The target was a DUF1795 domain-containing protein. Its binding site lay across a set of strands and their neighboring loops, where hydrophobic side chains sat among charged ones.

Target sequence: MVEFRYSLGLPTGWHEVPAGELADDSATDAPLARARRLVSAEGRPGRRYFVYLGDGEPTGATVRAWAFLELLPRGGVTIDEFAAAASAPRVVSDEATVFRRQAERVELAGLPCVVVHDVVEPGGASGGRALHQRLVVTYFPGDPAVVVRFEVSSPDLLVFDDFVRSGVEFANTLRLHEEAPA

Starting binder, a 93-residue minibinder: MSEEEKEILKEVIEFLKKVIEIMEKAIDMVWEMFTDAKRIYREYKDSGGGNPEIMKDLKNLLKFLLEIFYELGEENAELYEELNELEEELRRS

Predicted starting complex, target first:
């Protein structure tokens, strides 16, 4: 099996949070240290995490959006089947209530993709009106065994001028590299 | 369940699907209004945003549209729960 290495460009205000650096978090401040603690609480192996802290605002102390990138088994599903499922009437779920969903087939980073934009209320959310935006990009590379999933989420419906465009531009920086054994 | 009761249930299911379709169009419209209001807010703020009453009115408009969006979304979620229950009832008959 050929291993893939992937990379993303980082738009202004976004930072990658490597899991290894979480152990060295005691040093400083500030927003990135808080972002690392947040990712540590919810991190999963094999995911790469990113956080948006703001457009150069030095006192932007809050994680305003987060993202992750992961490689998943394709499970024999074609992009046509995946796109149809993403557009189907939804079943009620305990994990989240989907208030609005838009799904579309596009090409990003030279790969066939399905892009889904959701506005959701996560299950177990508190604080009244706890709506989140999510953009989920599923890339279908040439290797039929895998898909790549990129997700951007924010509880701040005002975080970007155009959430979908910002997320798609981020997703469009993906590069997949075939990795040979050392 | 009698055949007449099954036919009534099928009709109720189809009616509920139409109500959901209308509700989703309304939700899309409110989301587009929110998106437009967000753009207007950003444009005014970027132009200097000097009138505090206009800033307050724009913020209140955004809040109002989100409240409408939330109420419609919760209502539509309840409609989907009802649809799911009715379809399960038909399947079990």
């Amino acid at each position: 099996m050929v291993e893939f290495r992937y990379s993303l460009g980082l738009p202004t205000g976004w930072h990658e949070v490597p899991a290894g650096e979480l152990a060295d978090d005691s040093a400083t401040d500030a927003p990135l240290a808080r972002a690392r603690r947040l990712v540590s609480a919810e991190g999963r192996p094999g995911r790469r995490y990113f956080v948006y802290l703001g457009d150069g605002e030095p006192t932007g102390a809050t994680v305003r959006a987060w993202a992750f990138l992961e490689l998943l088994p394709r499970g024999g599903v074609t992009i046509d089947e995946f796109a149809a499922a993403a557009s189907a009437p939804r079943v009620v779920s305990d994990e989240a209530t989907v208030f609005r969903r838009q799904a579309e087939r596009v090409e990003l980073a030279g790969l066939p993709c399905v892009v889904v934009h959701d506005v959701v209320e996560p299950g177990g959310a508190s604080g009244g009106r706890a709506l989140h935006q999510r953009l989920v990009v599923t890339y279908f590379p040439g290797d039929p065994a895998v898909v790549v999933r990129f997700e951007v989420s924010s509880p701040d419906l005002l975080v970007f001028d155009d959430f979908v465009r910002s997320g798609v531009e981020f997703a469009n920086t993906l590069r997949l590299h075939e990795e040979a054994p050392a | 369940m009698s055949e007449e009761e099954k036919e009534i249930l099928k009709e109720v299911i189809e009616f509920l699907k139409k109500v959901i379709e209308i509700m989703e169009k309304a939700i899309d419209m409110v989301w587009e209004m929110f998106t437009d209001a967000k753009r207007i807010y950003r444009e005014y703020k970027d132009s200097g945003g000097g009138n505090p009453e206009i800033m307050k009115d724009l913020k209140n408009l955004l809040k109002f549209l989100l409240e409408i969006f939330y109420e419609l979304g919760e209502e539509n979620a309840e409609l989907y729960e009802e649809l799911n229950e009715l379809e399960e009832e038909l399947r079990r008959s």

The binder met this site with two helices, the first carrying W31 and K38, the second F69 and Y70. All structures and binding effects here came from a prediction model, and none was measured in a laboratory.

## Variant 1

We began with W31S+F69R. Binder W31 had rested against target R100, H117, V119 and Q133, and binder F69 against target F99, R100, V119 and L131. The pair was predicted to diminish binding sharply, and no reliable complex emerged. Removing both rings probably emptied the hydrophobic center while putting a positive charge near target R100.

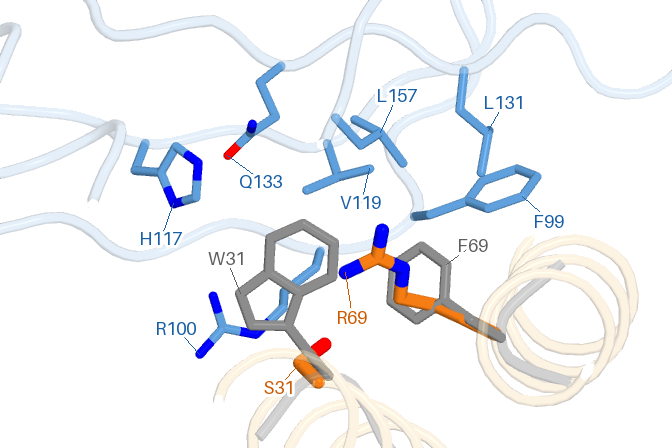
W31S+F69R overlaid on the earlier pose near target F99, R100, H117 and V119, with old side chains gray, new ones orange and target residues blue. In every panel, a dashed line is a polar contact in that particular model; the description keeps to bonds found in a majority of the models.

## Variant 2

Next came F34M+E81P. Binder F34 had leaned on target L157, while E81 only grazed target V92. Predicted affinity was lower. M34 merely brushed target L158, P81 made no lasting contact, and binder F69 moved from target F99 toward L157. Despite new hydrogen bonds elsewhere, lost ring packing or a proline straining the second helix may have cost more.

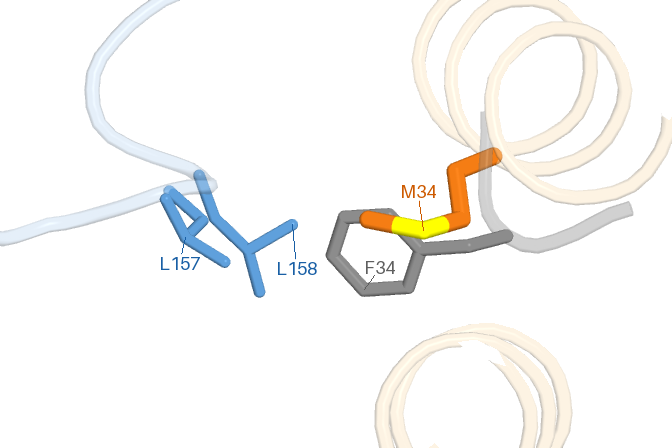
F34M beside target L157 and L158.

## Variant 3

R42Q+F69H+E81Q changed the central F69, the peripheral E81, and R42, which had bonded to the target's L158 backbone and formed a salt bridge with its D161. By the model, this variant was far less likely to bind. Its placement was uncertain, but histidine's polar ring may have suited the greasy patch poorly.

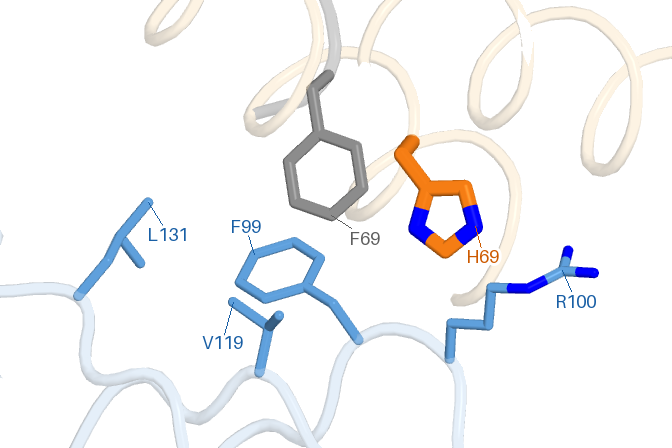
F69H with target F99, R100, V119 and L131.

## Variant 4

In D28L+Y70D, binder D28 had formed a salt bridge with target R100. Binder Y70 had lain against target F99, R129 and L131 and hydrogen-bonded to E121. Predicted affinity fell steeply, with no dependable pose. Leucine could offer the arginine no polar partner, and aspartate probably faced repulsion from target E121.

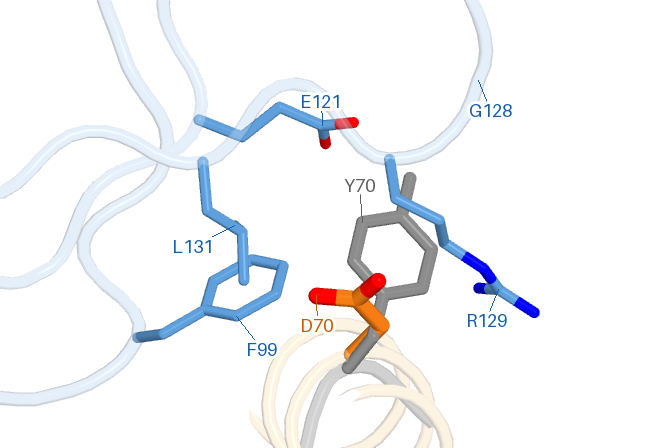
Y70D overlaid on the earlier pose, among target F99, E121, R129 and L131.

## Variant 5

F69I+E71A replaced the ring on target F99 and V119, along with a glutamate that had no stable target contact. Binding was predicted to diminish greatly, and the model could not settle on a complex. Since E71 lay off the interface, I suspect position 69: branched isoleucine is hydrophobic but lacks a broad, flat face.

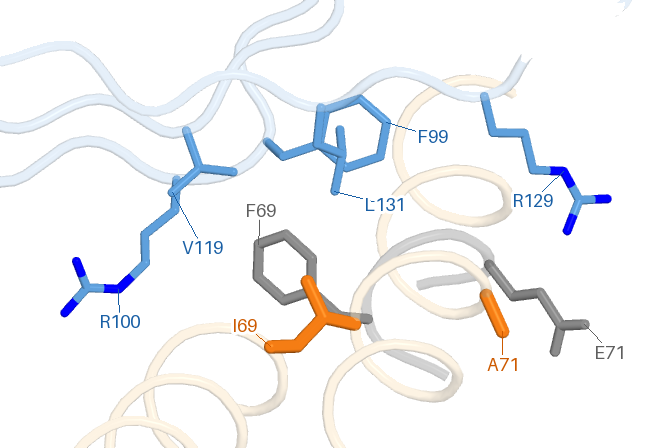
F69I+E71A near target F99, R100, V119, R129 and L131.

## Variant 6

Then came I27F+K38H+R42E. Binder I27 had skimmed target F99 and R100, K38 had touched target L158 and hydrogen-bonded to the L157 backbone, and R42 had paired with target D161. The model found binding much less likely and gave no trustworthy pose. Histidine may have lacked lysine's reach, and glutamate may have repelled target D161.

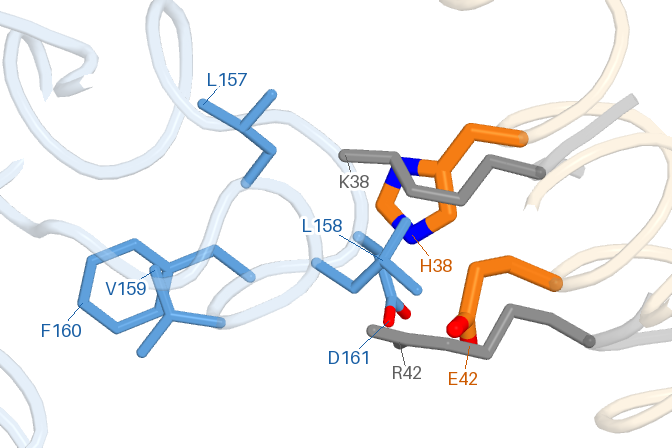
K38H+R42E by the target loop from L157 to D161.

## Variant 7

I27L+F69Q revisited the binder's I27 and F69, both next to target F99 and R100. Predicted affinity was far lower, without a credible complex. The leucine swap was conservative, so a polar amide on the hydrophobic patch seemed the likelier cause.

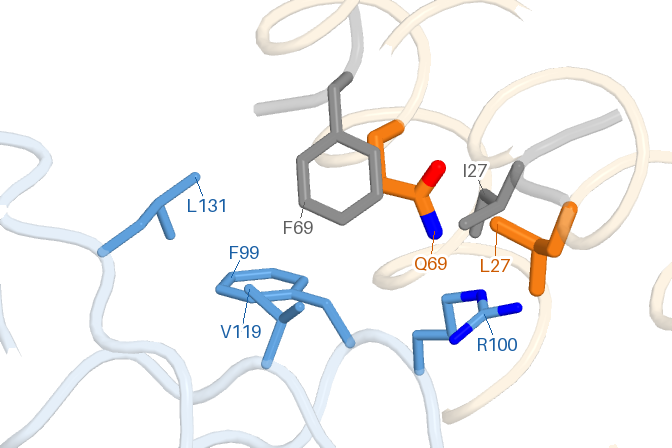
I27L+F69Q near target F99, R100, V119 and L131.

## Variant 8

G73E+N76I+E81K altered binder residues that lightly touched target F99, R90 and V92, respectively. The set was predicted to diminish binding severely, and no convincing pose remained. Such faint contacts did not explain the loss, though glycine may have left room for target F99 that glutamate took away.

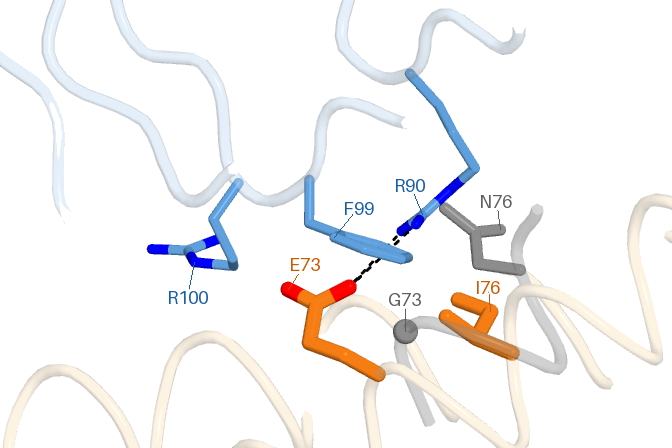
G73E+N76I with target R90, F99 and R100.

## Variant 9

With L62Y+Y70F, we reached a leucine that grazed target L158 and the tyrosine bonded to target E121. By the model, binding was less likely. Y62 settled against target L158, but binder F34 lost target L157. F70 kept target F99, R129 and L131 while losing E121, suggesting that the hydroxyl mattered, although Y62 could share the blame.

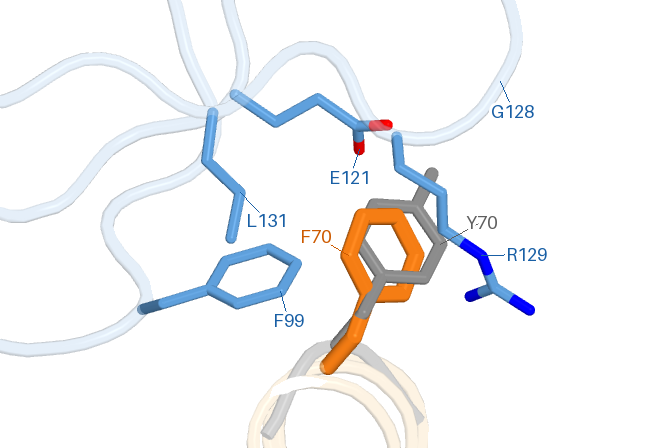
Y70F among target F99, E121, R129 and L131.

## Variant 10

F34D+K38R+Y70D changed two binder residues contacting target L157, plus the tyrosine beside target F99 and E121. Predicted affinity dropped drastically, and the binder found no reliable position. Acids in place of rings probably suited these hydrophobic surfaces badly, and the arginine's own effect could not be separated.

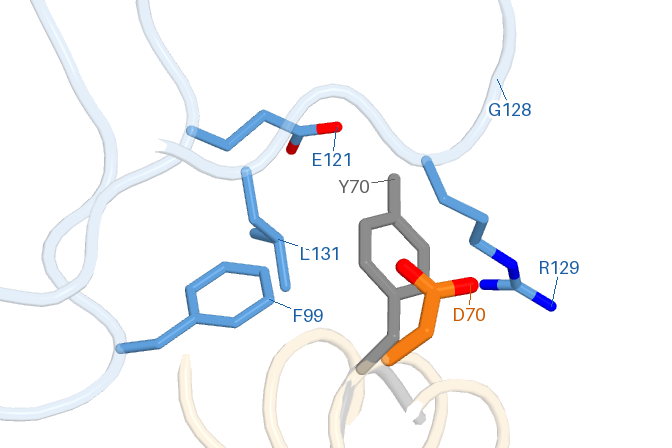
Y70D overlaid on the earlier pose, beside target F99, E121, R129 and L131.

## Variant 11

In D28N+D46R+E67D, only D28 had held a steady target contact, its salt bridge to R100. The combination was predicted to boost binding and became the best design so far. N28 hydrogen-bonded to target R100, R46 formed a salt bridge with target D161, and D67 brushed target R129. Binder R42 also gained contact with target F160. Turning an acid into a base near D161 plausibly helped, though no mutation was tested alone.

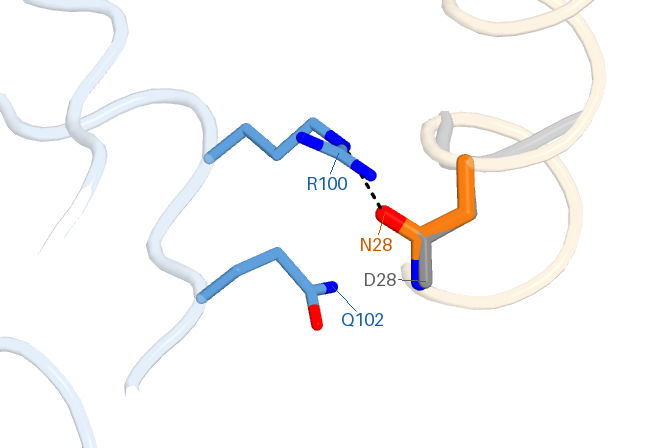
D28N with target R100 and Q102.

## Variant 12

On that new background came F69G+Y70R, replacing the neighboring rings that covered target F99 and L131. This variant was far less likely to bind, by the model, and had no well-defined pose. Glycine probably left a hollow and loosened the helix, while arginine could not reproduce tyrosine's fit.

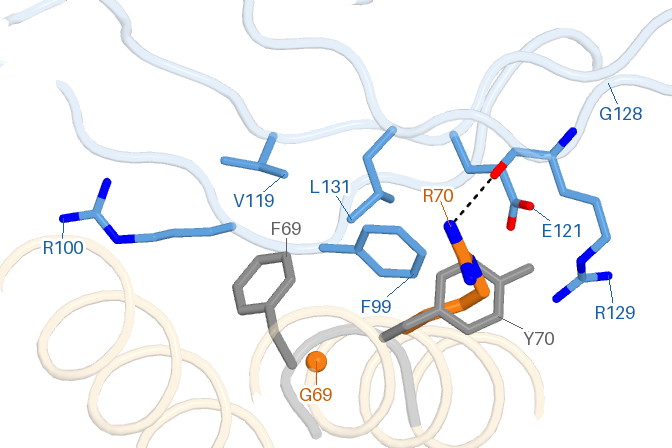
F69G+Y70R near target F99, V119, E121, R129 and L131.

## Variant 13

Next was R42L+E74Q. Binder R42 had engaged target L158, F160 and D161, but sat near the positive target R64. Binder E74 had touched target F99, close to the negative E121. Predicted affinity was higher, making this the best design so far. L42 rested against target D161, and Q74 kept target F99 while hydrogen-bonding to E121. Relief of like-charge repulsion likely contributed, with binder R46 still available to pair with D161.

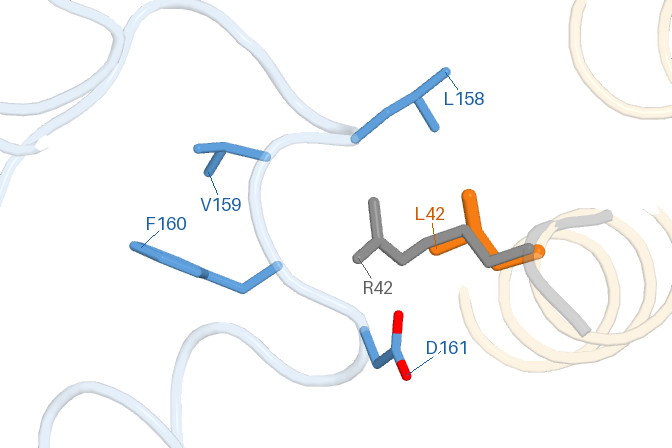
R42L beside target L158, F160 and D161.

## Variant 14

K38V+Y70T was built on that design. Binder K38 had hydrogen-bonded to the backbone of target L157 and F160, and Y70 to target E121. Binding was predicted to diminish substantially. The pose shifted, with V38 on target L131 and T70 bonded to target R100, while binder Q74 and Y80 lost target F99 and P89. The shorter side chains apparently could not reach the old partners.

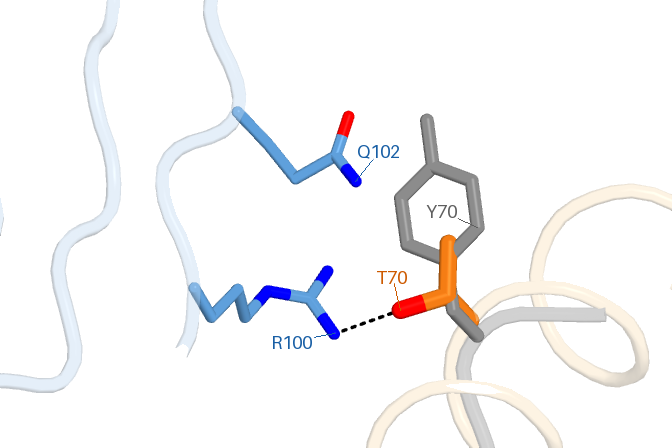
Y70T with target R100 and Q102, the old binder overlaid on the new pose.

## Variant 15

W31R+K38W+L42F replaced the tryptophan on target R100 and V119, the lysine bonded to the target's loop backbone, and the leucine on target D161. Predicted affinity was much lower, with no dependable complex. Arginine may have repelled target R100, while the two rings may have crowded the loop.

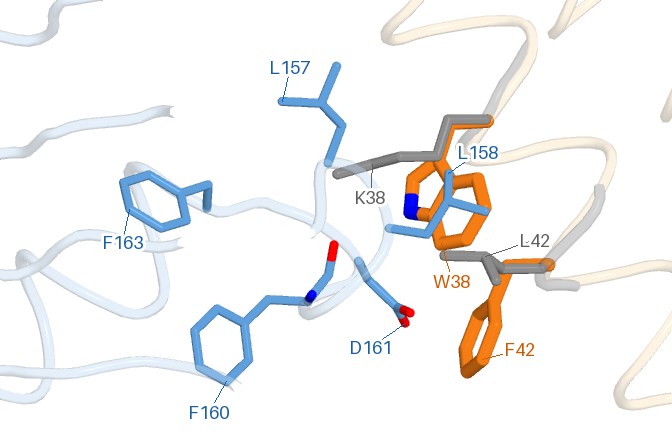
K38W+L42F overlaid on the earlier pose, near target L157, L158, F160 and D161.

## The resulting design

The best design overall was variant 13, carrying D28N+R42L+D46R+E67D+E74Q. Its predicted affinity was far higher than the starting binder's, and its interface was modelled with confidence.

Final sequence: MSEEEKEILKEVIEFLKKVIEIMEKAINMVWEMFTDAKRIYLEYKRSGGGNPEIMKDLKNLLKFLLDIFYELGQENAELYEELNELEEELRRS

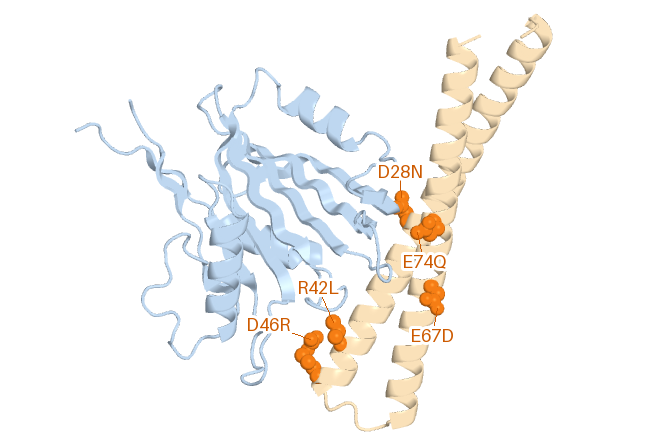
The final complex, with the target pale blue, the binder pale orange and side chains differing from the start as orange spheres.

So what did this target want? Mutations always came in groups, so each preference was an inference. The predictions favored an aromatic center on the binder: W31 over target H117 and V119, F69 over target F99 and L131, and Y70 offering a hydroxyl to target E121. At the target's L157 loop, they favored binder F34 and L66 for hydrophobic contact and the long K38 for backbone hydrogen bonds.

Around that center, they favored neutral amides at binder 28 and 74, facing target R100 and E121, and leucine at 42 with arginine at 46 near target D161. They disfavored variants that shrank the central rings or made them polar, replaced K38, put a charged side chain at G73, or brought acids toward target E121 or D161.